Side-chain edits to a minibinder against Mediator subunit 11

The binder covered a long, mostly hydrophobic surface formed by two helices of its target, Mediator of RNA polymerase II transcription subunit 11. Leucine, isoleucine, valine and phenylalanine lined this surface, and charged side chains lay along its edges and in the loop between the helices. Nothing described here was measured, and every structure and outcome is a computed prediction.

Target sequence: MANERLRVLEDVEKEIASVLQCAGNIVLELSKDKTNASFLDRQLIQFQTSVNRVESELTSQIRYLTQVKRTTVVLVCERQQFQQQSCSA

Starting sequence of the 89-residue binder: QSEEAEKLADSIRALAAKRAEVPGDDDGEAQEAIDKAVAVAADALADPAKRLINKYLISVEAIVKLIEEGDGDDDDDDDEEVELIEALQ

Binder helix 2 ran along this surface, with helix 1 beside it near the target's loop and helix 3 reaching the opposite end. Each candidate was made from the current lead, the best design up to that point. Target residues are marked as such below, and all other residues belong to the binder.

For R19K/I63Q, the prediction was that binding went up. In helix 1, R19 had formed a salt bridge with target D33 and hydrogen bonds to the backbone of target L30, S31 and K32. K19 kept the bonds to target L30 and K32 and reached target T35. In helix 2, Q63 retained isoleucine's contacts with target L9 and L65 but not those with target R5 and L6. Neither edit could be credited alone, and both were carried forward.

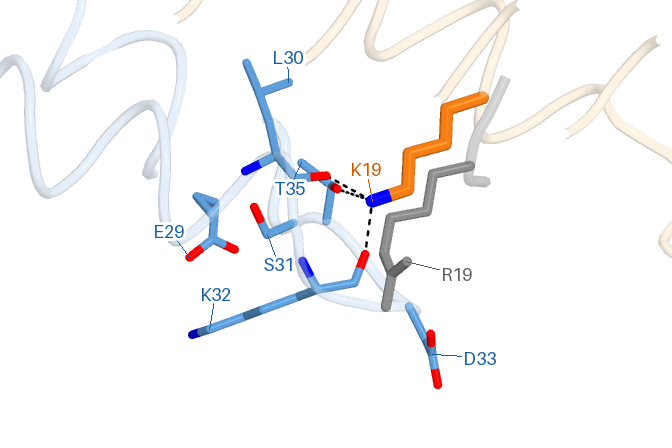
R19K beside target L30, K32, D33 and T35, with the old side chain in gray, the new one in orange and target residues in blue. Only one of the repeated predictions is pictured each time, with dashes for its possible hydrogen bonds; the text follows the consensus of the predictions, so the two can differ.

The candidate L45V/E81D was predicted to be a looser binder than the current lead. L45 in helix 2 had rested against target A23, I26 and F47, and valine no longer reached target I26. Position 81 in helix 3 had no persistent contact in either model. Valine's branched shape, which suits a helix less well, may have contributed. The pair was dropped.

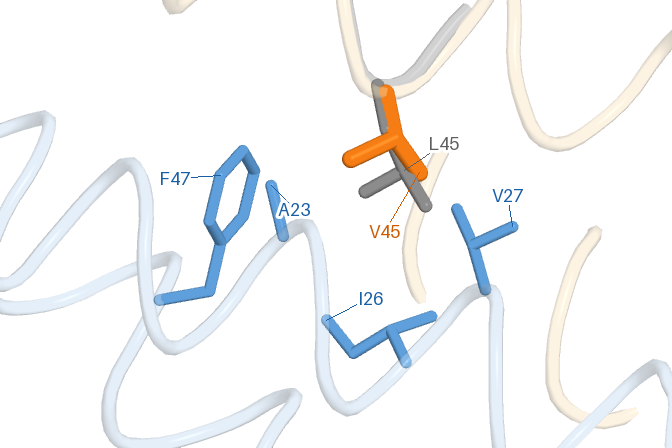
L45V with target A23, I26, V27 and F47.

With the current lead as the baseline, Y56H/S59V raised predicted affinity greatly. In the middle of helix 2, H56 kept tyrosine's contacts with target V12, E13, I16 and L58, and exchanged packing against target L9 for a hydrogen bond to its backbone. S59 had only grazed the surface, whereas V59 settled against target L9, L58 and I62. A nonpolar side chain plausibly suited that patch better than a hydroxyl, although this candidate did not separate the edits. Both entered the lead.

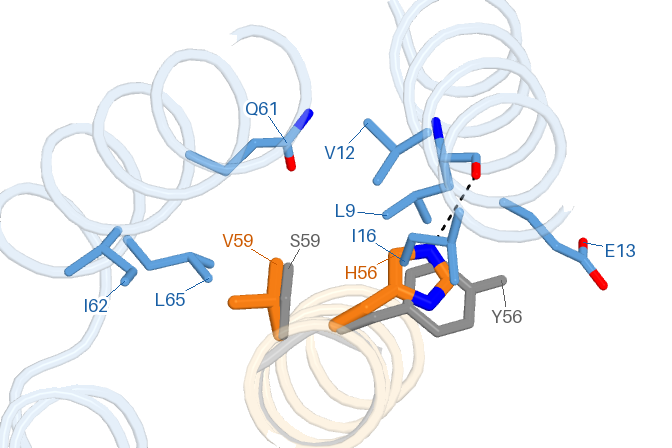
Y56H/S59V with target L9, V12, E13, I16 and I62.

With H56I/D78E, the binder was expected to bind far less tightly. It could not be placed reliably on the target, so its new contacts were unknown. The loop residue D78 had made no lasting contact, which pointed to the loss of the ring at position 56 as the likelier cause. The lead was unchanged.

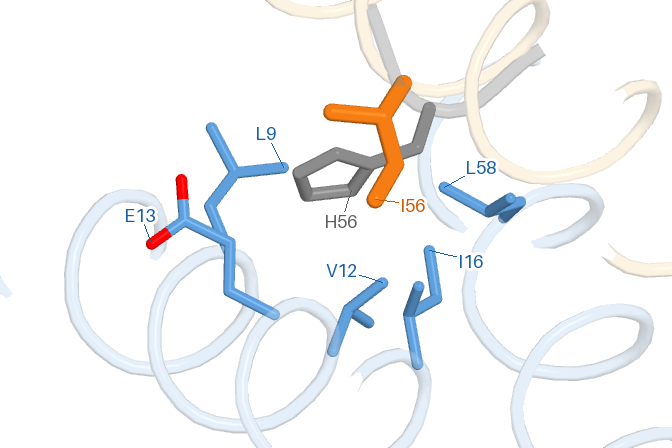
H56I with target L9, V12, E13, I16 and L58.

Under L45P/D77G, modelled binding was far worse, and no dependable arrangement of the complex emerged. Proline lacks the backbone amide hydrogen that a helix relies on, and it may have distorted helix 2 where L45 had met target A23, I26 and F47. D77 had been a loop residue without a regular partner. Neither edit was kept.

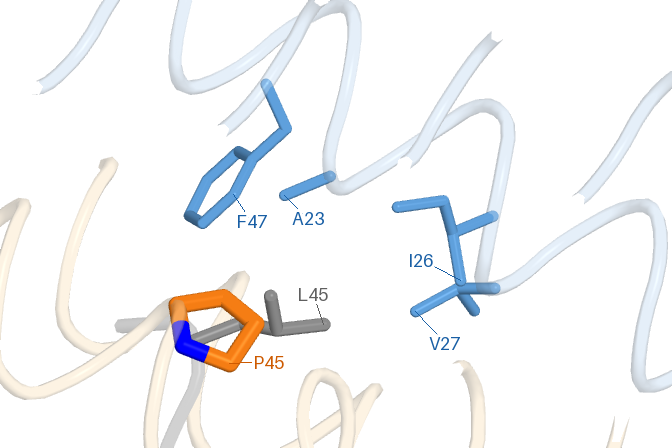
L45P near target A23, I26, V27 and F47.

The call for A9N/H56D was that predicted binding went sharply down, again with no trustworthy model of the complex. A9 in helix 1 had touched target L44, and H56 had lain among target V12, E13, I16 and L58. Aspartate would bring a negative charge close to target E13 in otherwise nonpolar surroundings, while asparagine might crowd target L44. Either could have mattered, and both were discarded.

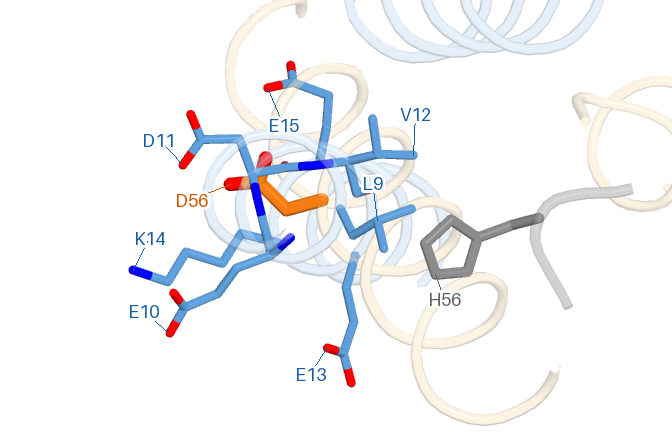
H56D, with the variant laid onto the earlier design's pose, beside target L9, V12 and E13.

E6T/L66R gave what was predicted to be a much looser binder than the current lead. T6 in helix 1 formed a hydrogen bond to target Q48, which glutamate had only brushed. Near the end of helix 2, L66 had contacted target V68 and K69, but arginine kept only target V68, and V59 lost target L58. A positive charge beside target K69 was a possible, unisolated cause. The lead stood.

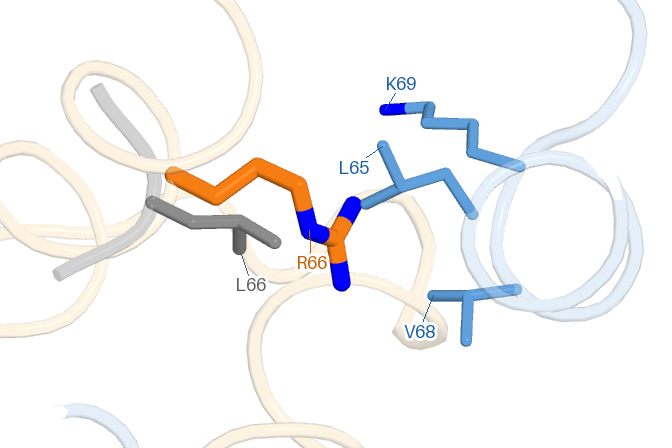
L66R with target L65, V68 and K69.

Relative to the current lead, P48I raised computed affinity by a large margin. Proline in helix 2 had contacted target F47, and isoleucine covered both target F47 and V51. The binder also shifted, bringing L52 against target V19 and putting A9 in place of A5 against target Q48. The gain probably reflected fuller hydrophobic coverage, a more regular helix, or both. This edit was carried forward.

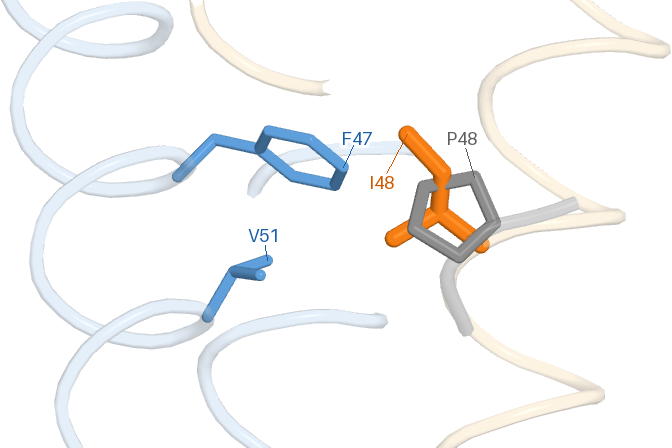
P48I with target F47 and V51.

With A62S/E86Q, the binder was expected to bind about as tightly as before. Serine in helix 2 touched target L65 as alanine had, and Q86 in helix 3 gained only a glancing contact with target R70. A new hydrogen bond from S2 to target N52 accompanied the loss of contact between L66 and target K69. The pair was not adopted.

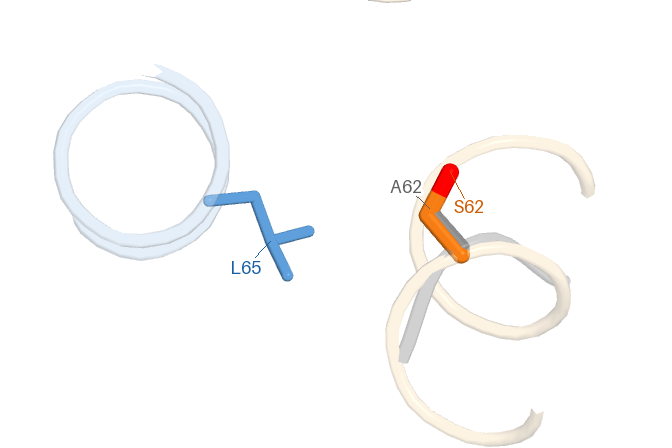
A62S beside target L65.

Under R13Q/Q63K, predicted binding was worse. In helix 1, the salt bridge from R13 to target D41 became a neutral hydrogen bond. Q63, which by now lay against target R5, L6 and L9, gave way to a lysine that bonded to target Q61 and touched target L65. The binder moved, and H56, V59 and V60 all lost their hold on target L9. Either the missing charge pair or this movement could have explained the decline, and the lead was retained.

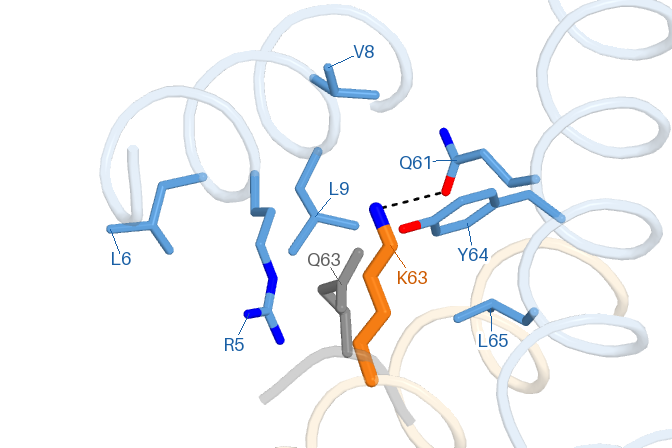
Q63K with target R5, L6, L9, Q61 and L65.

For A49H/E81L, the prediction was that binding stayed roughly flat. Histidine in helix 2 extended alanine's contact with target L20 to target I16 and V19, but I53 lost target L20. Leucine replaced the salt bridge that E81 now made to target K69 with simple packing. Gains and losses may have cancelled, and neither edit was kept.

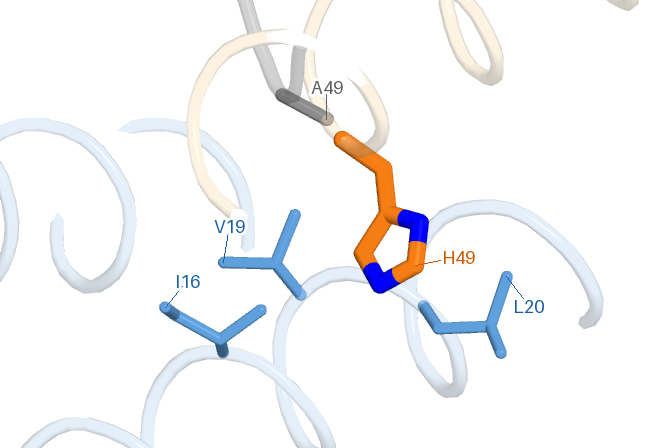
A49H with target I16, V19 and L20.

The candidate L45S/Q89T was modelled as about as tight a binder as the current lead, which stayed in place. Serine kept target F47 but lost target A23 and I26, while L8 gained contact with target F47. The terminal residue 89 merely skimmed target I62 instead of target E78. The contacts did not explain why serine was tolerated when the valine candidate had fared worse, though the accompanying edit and the lead both differed.

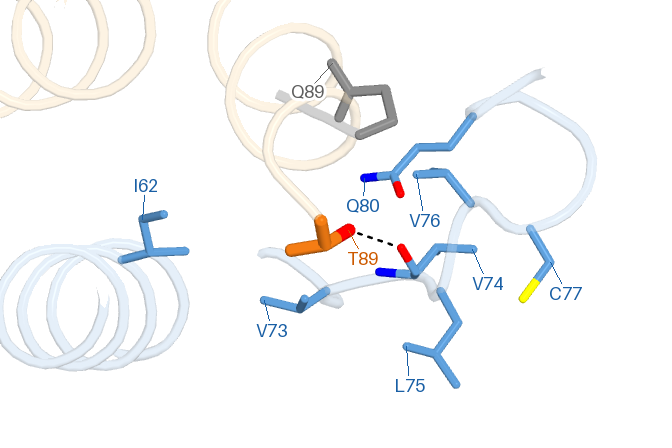
Q89T with target I62 and V73 through C77.

Against the current lead, I48W lowered predicted affinity severely and was rejected. Tryptophan contacted target F47 and V51 just as isoleucine had, so the contacts alone offered no explanation. The indole ring was presumably too bulky to sit well between the helices.

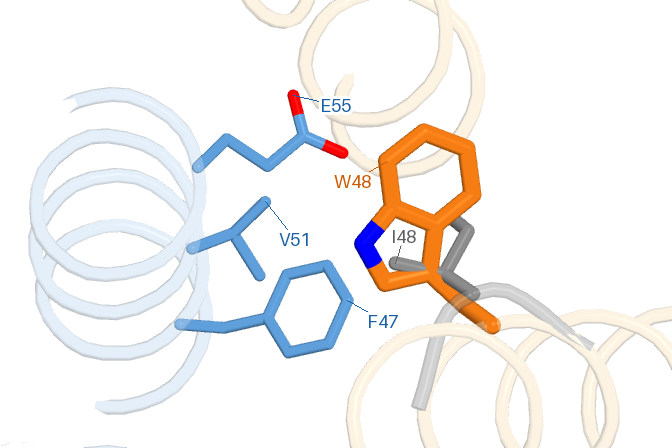
I48W with target F47, V51 and E55.

With E6Q, the binder was expected to hold the target about equally well. Both side chains made only marginal contact with target Q48, suggesting that the charge at this edge position mattered little. Elsewhere, L66 lost contact with target K69. The edit was not kept.

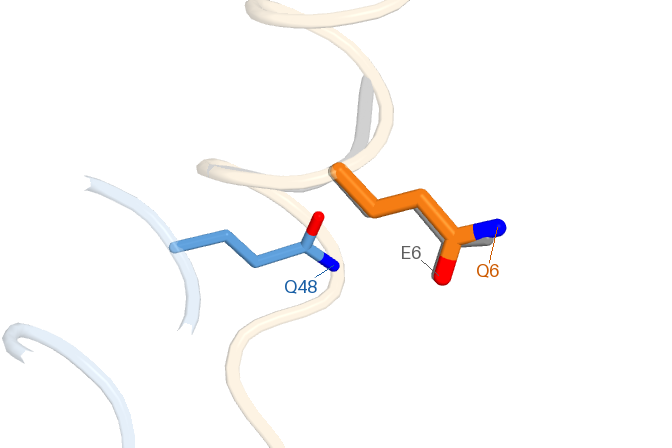
E6Q beside target Q48.

Under A9V/Q63M, computed binding was essentially unaffected. Methionine kept glutamine's contacts with target R5, L6 and L9 and added target Q61, Y64 and L65. In helix 1, however, V9 lost target Q48, I12 lost target L40 and R13 lost target L44. Broader coverage at one end may have been offset by looser packing at the other. The lead remained the same.

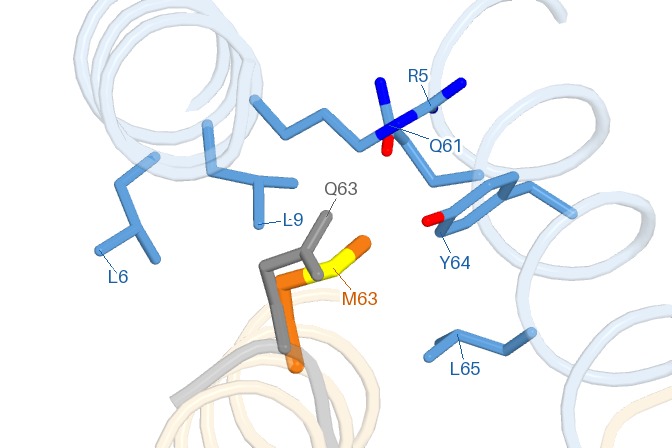
Q63M with target R5, L6, L9, Q61, Y64 and L65.

The call for L15V was that predicted binding held about level. L15 in helix 1 by now only grazed target L30, and valine did the same, so shortening the side chain apparently gave up little. The edit was left out.

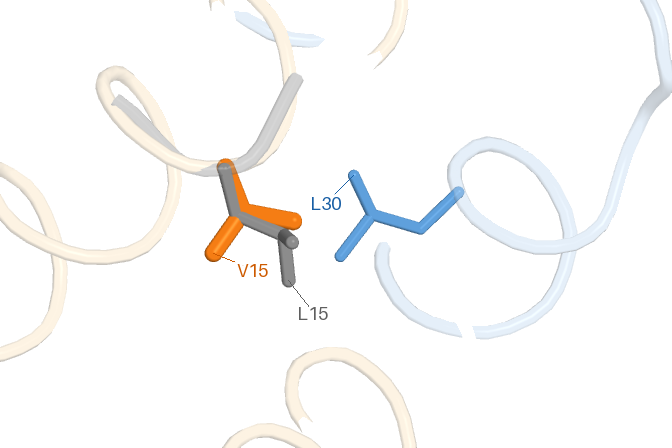
L15V beside target L30.

The reversal H56Y produced a binder predicted to be about as tight as the current lead. Tyrosine traded the backbone hydrogen bond to target L9 for packing against that residue, and kept target V12, E13, I16 and L58. Either ring therefore seemed adequate, which suggested that S59V had supplied much of the earlier gain from Y56H/S59V. Histidine stayed in the lead.

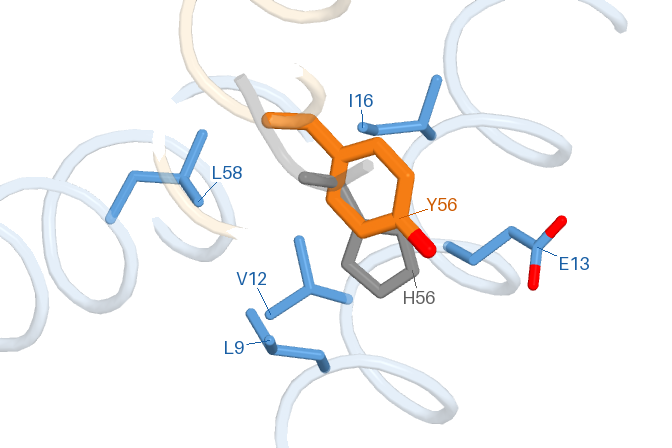
H56Y with target L9, V12, E13, I16 and L58.

Compared with the current lead, K19E/A62M lowered modelled affinity. K19 had been donating hydrogen bonds to the backbone of target K32 and D33, whereas glutamate only brushed target L30 and T35, and the binder shifted. M62 contacted target L65 as alanine had. A carboxylate cannot donate those bonds and might be repelled by target D33, making K19E the likelier cause. Both edits were dropped.

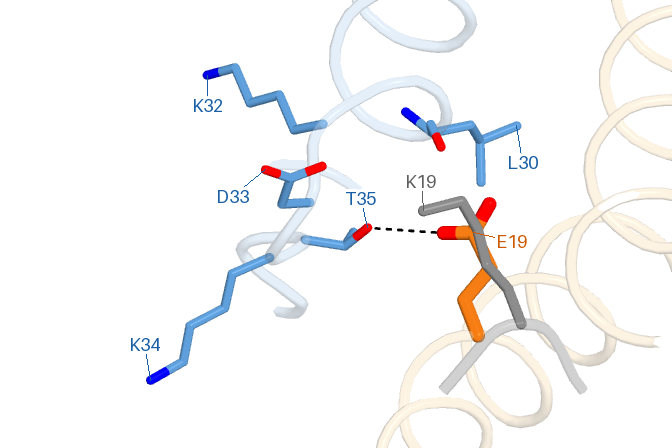
K19E with target L30, K32, D33, K34 and T35.

With E86D, the binder was expected to bind with much the same strength. Neither acid in helix 3 engaged the target consistently. E80 gained a salt bridge to target K69 while L66 lost contact with that residue, and the edit was not adopted.

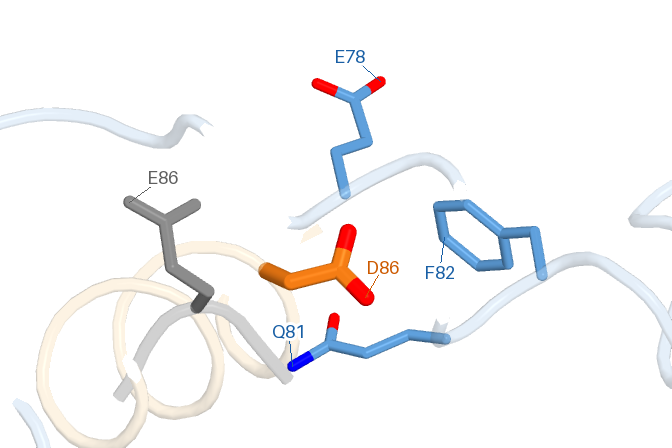
E86D, with the old binder laid onto the new pose, near target E78, Q81 and F82.

The best design overall carried R19K/P48I/Y56H/S59V/I63Q. It was predicted to bind far better than the starting design, and its interface was modelled with confidence.

Its sequence was: QSEEAEKLADSIRALAAKKAEVPGDDDGEAQEAIDKAVAVAADALADIAKRLINKHLIVVEAQVKLIEEGDGDDDDDDDEEVELIEALQ

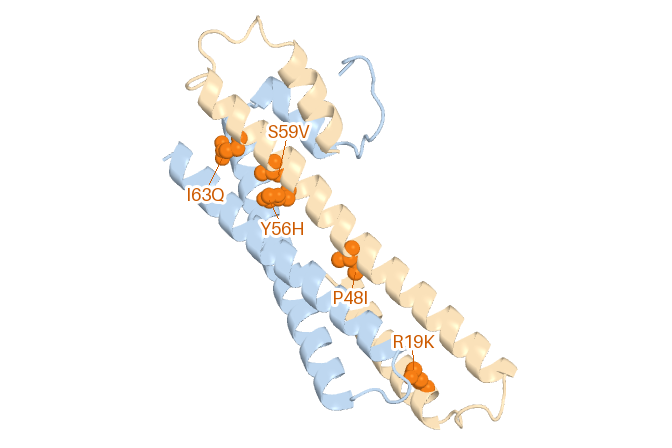
The whole final complex, with the target in pale blue, the binder in pale orange and the side chains that differ from the start as orange spheres.

Overall, the predictions favored a continuous, largely nonpolar face on helix 2. They preferred a medium-sized aliphatic side chain at position 48 against target F47 and V51, a histidine or tyrosine ring at 56 beside target V12, E13 and I16, and probably a small hydrophobe at 59 against target L9, L58 and I62. L66 covered target V68 and K69, while I12 and L52 made broad hydrophobic contacts but were never edited. At the polar edge, the favored designs had arginine at 13 opposite target D41 and a positively charged hydrogen-bond donor at 19 facing the target's loop. Positions 15 and 86 tolerated conservative changes, and extra contacts at 49 or 63 brought no net predicted gain in the pairs tried.

The predictions clearly disfavored tryptophan or proline at 48. On the less certain evidence of paired edits, they also argued against proline or valine at 45, isoleucine or aspartate at 56, a positive charge at 63 or 66, and a negative charge at 19.